How can one binder satisfy a surface that mixes greasy side chains with charges of both signs? This site on ribosomal RNA small subunit methyltransferase G, from Sphingomonadales, spans helices, strands and loops, and the binder is a nanobody. All structures and outcomes here are computed, not measured.

Target sequence: MTEAEARAWIAERYGDDKIAALERYVALLLAANAEQNLISKATEPTIWTRHILDSAQLVRFAPDAEQWLDVGSGPGLPGIVIAILTGRPMLLVEPRRRRAEFLSEIAGQLALSDVRVKQAMIERVRGESFDVVTARAYAPLPEIFSSTIPLTHPSTIWILPKGRSAARELDDARQAWQGVFHVEQSLTDDEAKIIVATGVRPR

Starting nanobody: DVQLVESGGGVVQPGGSLRLSCVASGYTVSTYDSGWYRQAPGKEREKVAHITYLGAITYADSAKGRFTISRDESKNTVYLQMNSLRPEDTAAYYCRAHDPRNARDYWGQGTLVTVSS

Co-folded model of the target and the binder:
Amino acid sequence: MTEAEARAWIAERYGDDKIAALERYVALLLAANAEQNLISKATEPTIWTRHILDSAQLVRFAPDAEQWLDVGSGPGLPGIVIAILTGRPMLLVEPRRRRAEFLSEIAGQLALSDVRVKQAMIERVRGESFDVVTARAYAPLPEIFSSTIPLTHPSTIWILPKGRSAARELDDARQAWQGVFHVEQSLTDDEAKIIVATGVRPR
Amino acid sequence: DVQLVESGGGVVQPGGSLRLSCVASGYTVSTYDSGWYRQAPGKEREKVAHITYLGAITYADSAKGRFTISRDESKNTVYLQMNSLRPEDTAAYYCRAHDPRNARDYWGQGTLVTVSS
């Protein structure tokens, strides 16, 4: 998939105004990446496929969701991209101070008034309930479920991009967690999977 | 080809009930997201009820406790059971299907619900 094809996929589904907003985010991200290692520099020439569409594609699994939670948001992937496309409330949880500051700056500059940034470990977030949980991060599935379950309700959907190890991670998680689980194919990488789950609860 | 055909609309008194049906063809109903939307004259279309291909169900606040979305795979049909109907429920009701793999939406032509005494 080319950079132009990734833009076209998004434009066809979300419109040219969303592309313009994503271009602003890309510009801000690339500028910051010169001083911070927010994304791999090797992926800068392919940012629309490797980062933007890789994030945007997740909306297809919960197109009508209202309240979003993005755990370990880093540079705002997938959370900022989803917030731009959907216009829905989004909480970005990021424990690292410089990353949380970057996210707050981006949300302000992009006028994303329904985006909130919380500098915290996810386990310390309380008193809220979300319709969708995303995490493009490193953490194993059992850790994601244990830390996010208190922030969910029975209809909450998890949308979790994973690499080649998705099936193994899911098998491990099923030892402690029950629910409805689907392994979906990524649009951006034939080897990548996306775990989509609902009804997740302890065994 | 994906097609959605709604039925079950009509005129009913306040407090009454109706069951809307959306017969799907061209796909298996449980493989897509399904939803009911409504549009009253002069208003924007709004979500009423939604069921994901995973089976997760959500309702608009105006529908909670009164409306129930369900699906029947053997008839390839999505239902909206509407109870305790109010005049403000008067609208055209539309069935929506969403293909989560291609991110494509399909809509029915609508069925009219009128709640009046």

Numbering is sequential along each chain, not by an antibody scheme. The binder's CDR2 lies over the target's strands, while CDR3 reaches the helices and the loop holding P63 and D64. Replacements are always in the binder, and the residues they contact are the target's. Each step is compared with the current lead, initially the starting nanobody.

Problem: What does R101G do in CDR3?

Solution: It is predicted to be severely damaging. R101 forms a salt bridge with E184 and hydrogen-bonds to R60 through its own backbone. Glycine removes the charge and probably loosens the loop, and no reliable binding pose emerges.

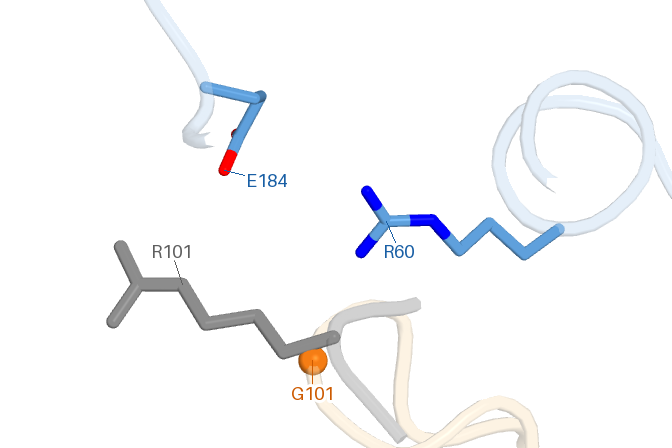
R101G overlaid on the earlier pose near R60 and E184, with the old side chain gray, the new one orange and target residues blue. Here and below, any dashes link polar atoms that lie close in one sampled model; a bond that most other predictions lack is treated as absent in the text.

Problem: How does H98I, also in CDR3, fare?

Solution: The modelled interface deteriorates sharply, leaving the binder's position uncertain. H98 rests on P63 and hydrogen-bonds to the backbone of R60. Isoleucine has neither a flat ring nor a polar group, which may explain the loss.

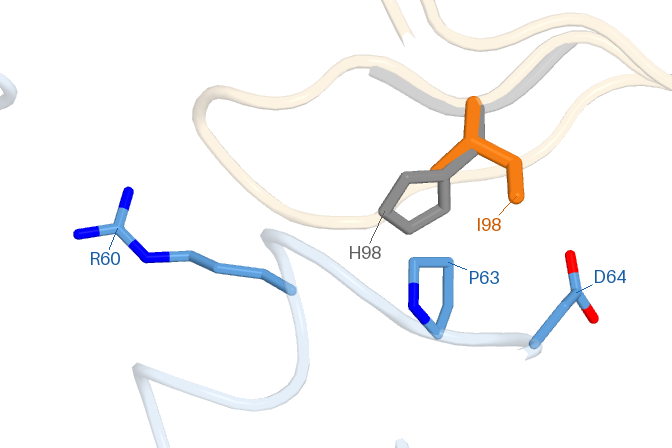
H98I overlaid on the earlier pose near R60, P63 and D64.

Problem: What follows from combining A56L in CDR2 with H98Y?

Solution: The pair is predicted to be advantageous and becomes the current lead. L56 keeps alanine's contacts with S155 and T198 and adds hydrophobic I157, while Y98 preserves histidine's interactions. Binder L54 trades V180 for I157, and hydrogen bonds from binder Y37 to D64 and binder I57 to S155 disappear. This step cannot apportion the credit.

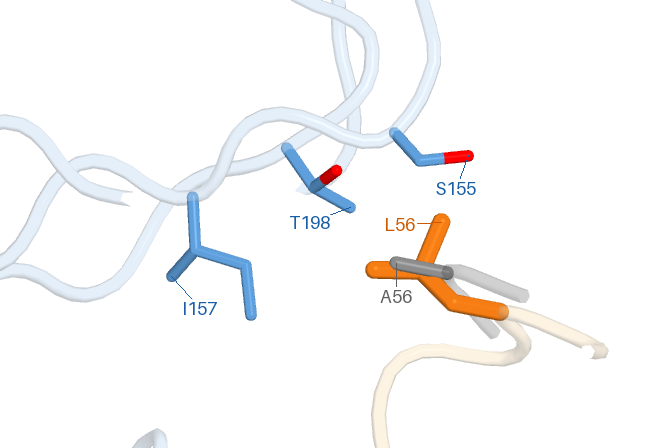
A56L beside S155, I157 and T198.

Problem: What happens with L54I, L56G and Y98H together?

Solution: They are expected to hurt. I54 adds V180 and A197 to leucine's contacts, H98 keeps tyrosine's partners, and binder Y37 regains D64. But G56 only grazes S155, giving up I157 and T198, a plausible though unisolated cause.

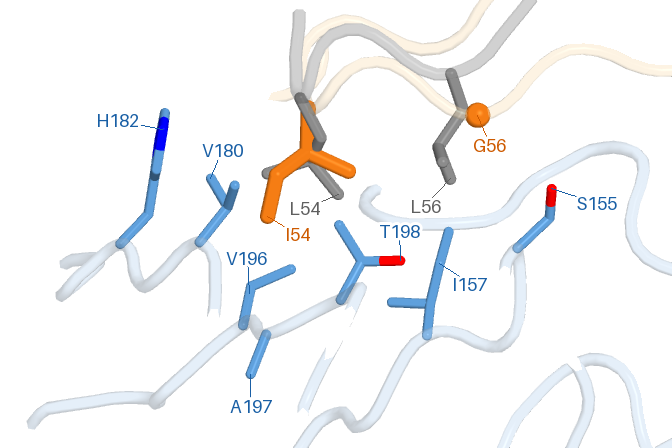
L54I and L56G among S155, I157, V180, H182, V196, A197 and T198.

Problem: What is the effect of T52N in CDR2?

Solution: The modelled interface improves, and N52 is carried forward. T52 has no persistent contact in the current lead, and asparagine merely brushes I157. Binder L54 shifts from I157 back to V180, and L56 leaves T198. These contacts do not clearly explain the gain.

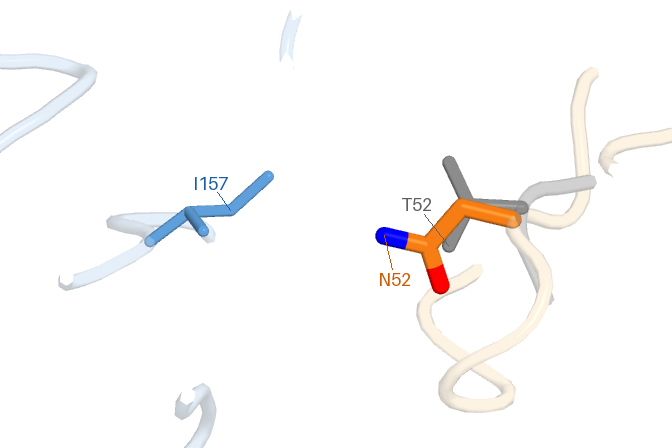
T52N near I157.

Problem: How does the binder respond to L56A?

Solution: This reversion is expected to hurt. Leucine lies against S155 and I157, whereas alanine touches S155 and T198. Although binder I57 recovers its backbone hydrogen bond to S155, covering I157 appears to be worth more.

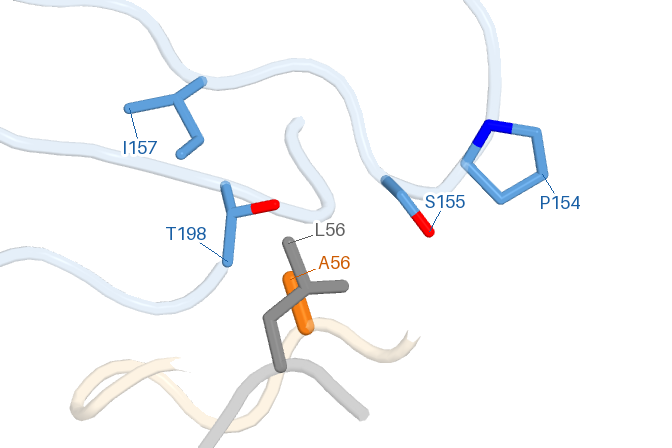
L56A with P154, S155, I157 and T198.

Problem: What comes of Y32W and D33T in CDR1, with Y53F in CDR2?

Solution: The combination is predicted to be advantageous, and all three enter the current lead. Neither CDR1 position holds a lasting target contact, before or after. F53 stays on F61 but loses tyrosine's contact with H182 and hydrogen bond to E184, and binder L54 loses V180. The contacts leave the gain unexplained, and no single replacement can claim it.

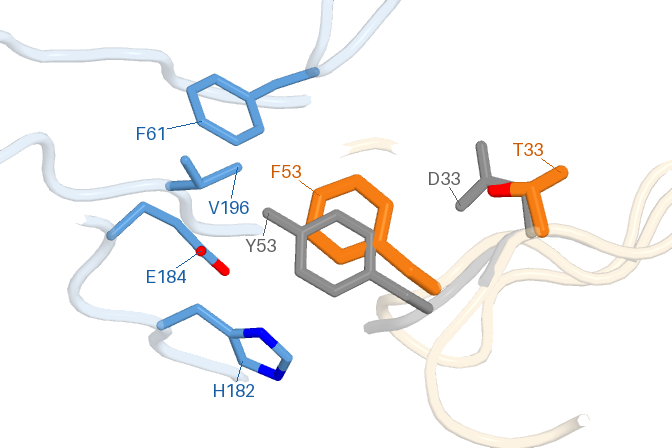
Y53F and D33T, shown with F61, H182, E184 and V196.

Problem: What does L54F do against the strands?

Solution: It is expected to hurt badly. Phenylalanine keeps leucine's contacts with H182, V196 and T198 and adds I157. Touching more is no guarantee of fitting better: the rigid ring may be too bulky here.

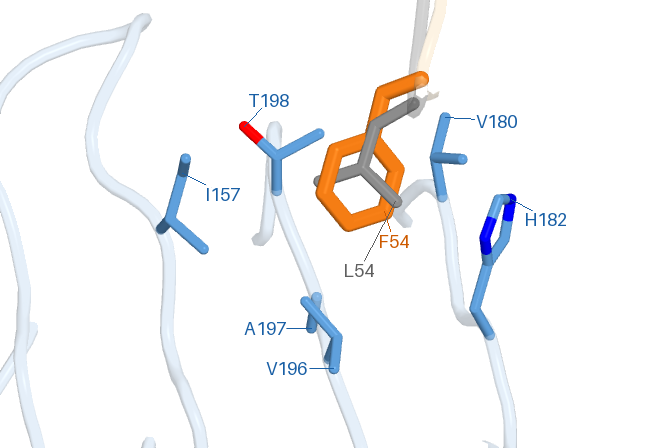
L54F among I157, V180, H182, V196, A197 and T198.

Problem: How does F53T turn out?

Solution: A large deterioration is predicted, with no dependable pose. F53 sits against the aromatic F61, and small, polar threonine probably cannot fill that space.

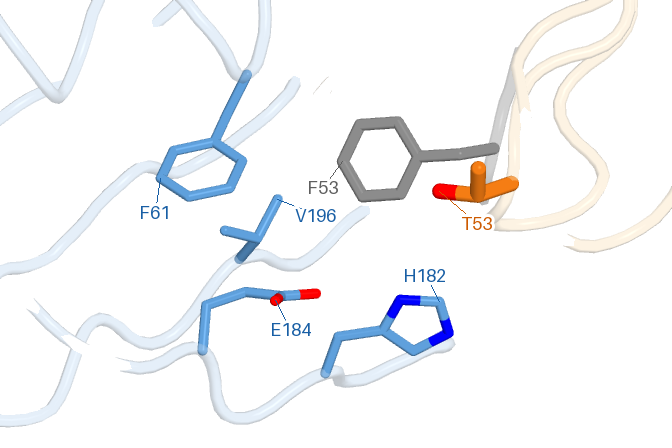
F53T near F61, H182, E184 and V196.

Problem: What about F53L together with Y98F?

Solution: The pair is predicted to be highly damaging, and the binder finds no convincing placement. Leucine removes the ring facing F61. Phenylalanine lacks the hydroxyl with which Y98, lying on R60 and P63, can bond to the R60 backbone. Either loss could be responsible.

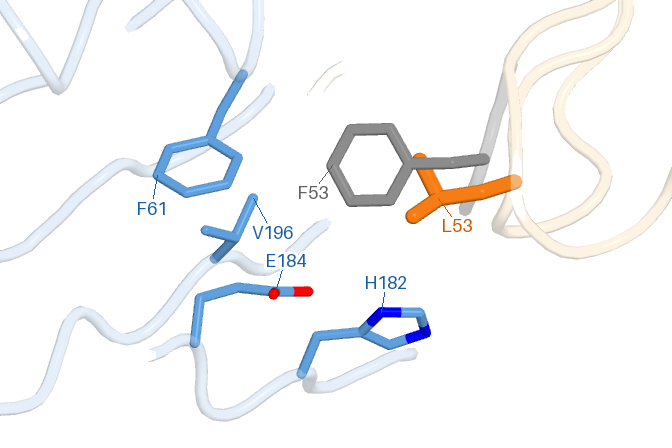
F53L overlaid on the earlier pose near F61, H182, E184 and V196.

Problem: What results from L54H with P100F and R101E in CDR3?

Solution: The modelled interface deteriorates greatly, and the pose becomes unreliable. Histidine adds polarity where leucine meets H182, V196 and T198. Phenylalanine replaces a proline that only skims R60 and F61. Glutamate would turn the salt bridge with E184 into repulsion, a likely contributor that is not tested alone.

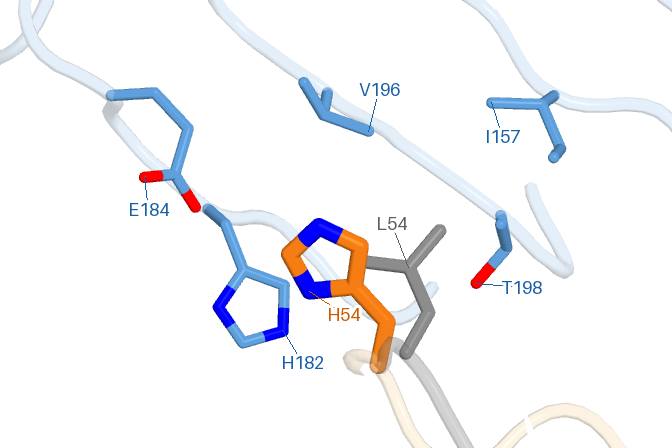
L54H near I157, H182, E184, V196 and T198.

Problem: How do R96Q and R104I in CDR3 affect the design?

Solution: Together they are expected to hurt. R96 pairs with D64, whereas Q96 finds no regular partner. I104 gives up arginine's salt bridge with E12 and just grazes R13. Relieving the like-charge encounter with R13 apparently does not make up for the lost bridges.

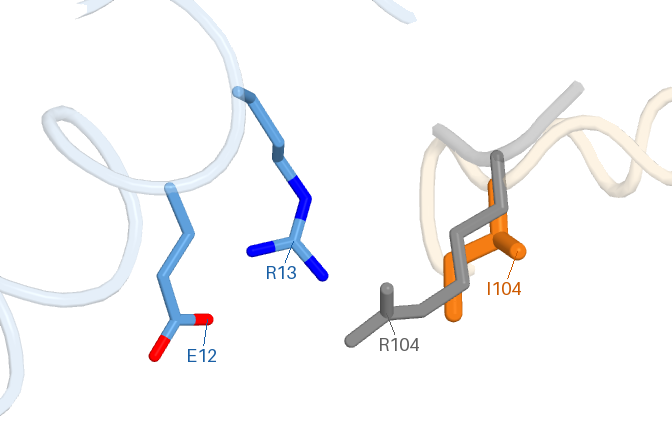
R104I beside E12 and R13.

Problem: What is the result of L54T plus Y98D?

Solution: Severe damage is predicted, and no credible pose remains. Threonine offers less hydrophobic surface to H182, V196 and T198. Aspartate removes the ring from R60 and P63 and brings negative charge near D64. Their effects cannot be separated.

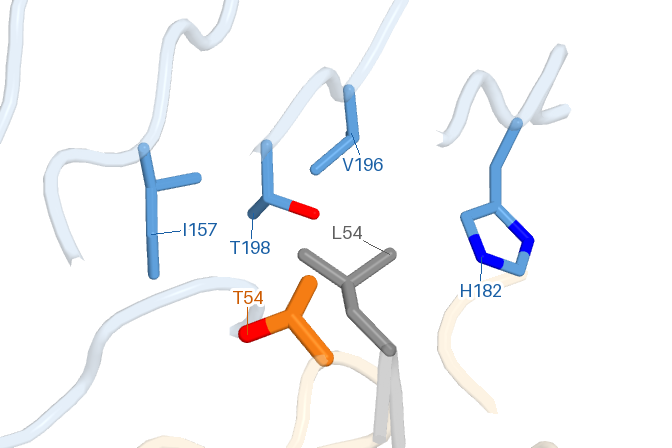
L54T near I157, H182, V196 and T198.

Problem: What does R96S do alone?

Solution: The modelled interface deteriorates. Like glutamine, serine makes no sustained target contact, which suggests that the salt bridge with D64 matters in its own right.

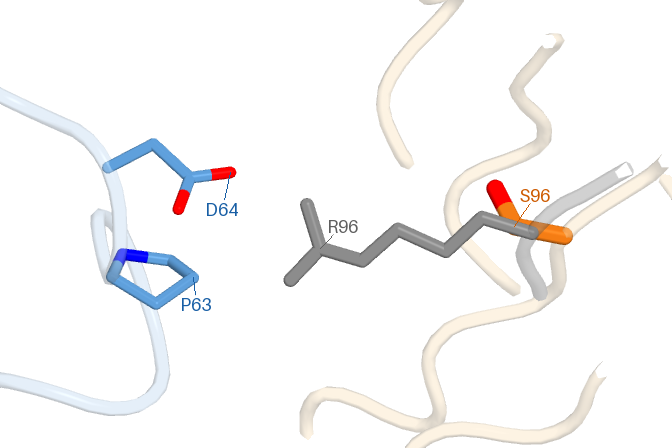
R96S near P63 and D64.

Problem: How does L54I fare alongside Y98T?

Solution: This pair is expected to hurt greatly, with the binder's placement unresolved. Isoleucine changes the branching against H182, V196 and T198, and threonine is probably too short to reproduce tyrosine's hold on R60 and P63. I54 keeps a pose in an earlier design, casting suspicion on T98 without proving it.

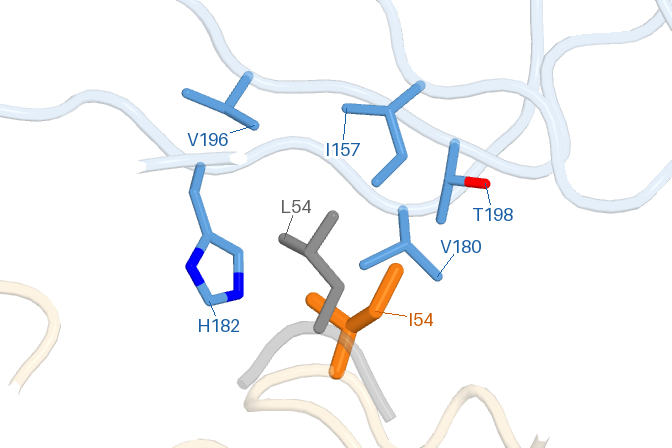
L54I overlaid on the earlier pose among I157, V180, H182, V196 and T198.

Problem: What follows from F53W with L56Y?

Solution: They are predicted to be strongly damaging. W53 stays on F61, hydrogen-bonds to its backbone and adds H182 and V196, while Y56 keeps S155 but loses I157. That loss, or crowding by the larger rings, may outweigh the new contacts.

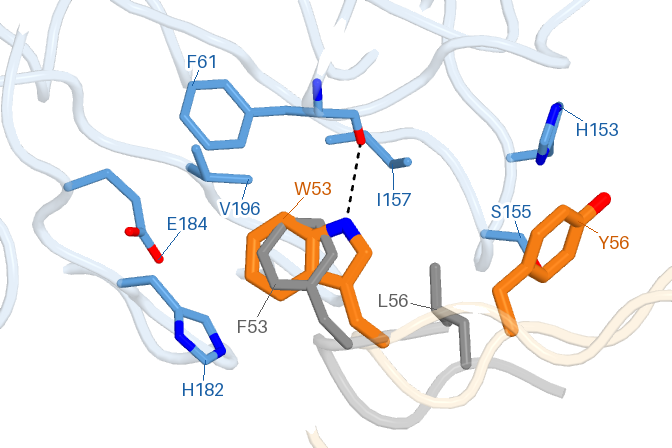
F53W and L56Y with F61, S155, I157, H182 and V196.

Problem: What does Y98R do?

Solution: The modelled interface deteriorates markedly, and no trustworthy pose is found. Arginine can donate hydrogen bonds, but it replaces the ring on R60 and P63 with a flexible chain whose positive charge may be unwelcome beside R60.

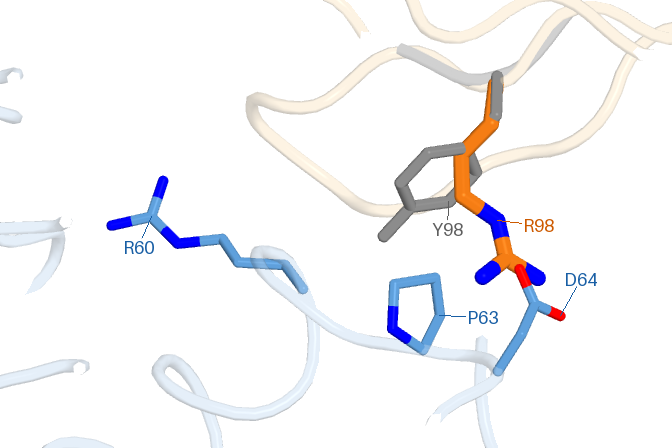
Y98R overlaid on the earlier pose near R60, P63 and D64.

The best design overall carries Y32W, D33T, T52N, Y53F, A56L and H98Y. It is predicted to be far better than the start, with a confidently modelled interface.

Final sequence: DVQLVESGGGVVQPGGSLRLSCVASGYTVSTWTSGWYRQAPGKEREKVAHINFLGLITYADSAKGRFTISRDESKNTVYLQMNSLRPEDTAAYYCRAYDPRNARDYWGQGTLVTVSS

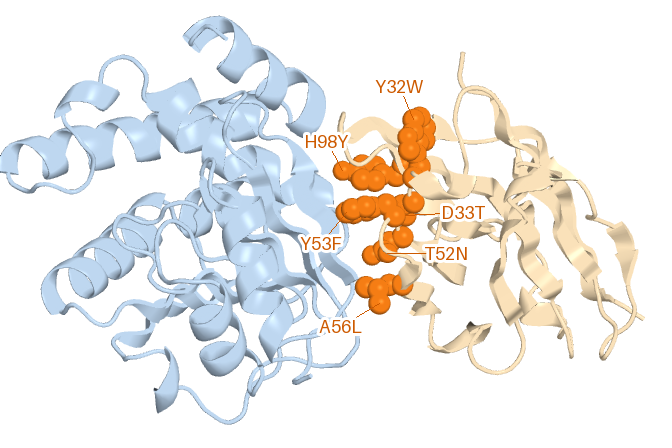
The final complex, with the target pale blue, the binder pale orange and side chains that differ from the start as orange spheres.

What does this target want? In CDR2, the predictions favor fitted hydrophobic side chains: phenylalanine at 53 against F61, leucine at 54 against H182, V196 and T198, and leucine at 56 reaching I157. Asparagine is preferred to threonine at 52, for unclear reasons.

In CDR3, they favor a ring that can donate a hydrogen bond at 98, tyrosine or histidine, to cover P63 and engage the R60 backbone. They also favor arginines at 101 and 96, facing E184 and D64. Binder R104 pairs with E12, though it is never tested alone. Binder H50 on D64, A103 on W9 and the backbone bond from N102 to R13 complete the interface, all untested.

The predictions argue against removing those salt bridges, shrinking 53 or 56, placing a bulky ring at 54, or giving up the polar ring at 98. Extra contacts alone do not make a better predicted binder.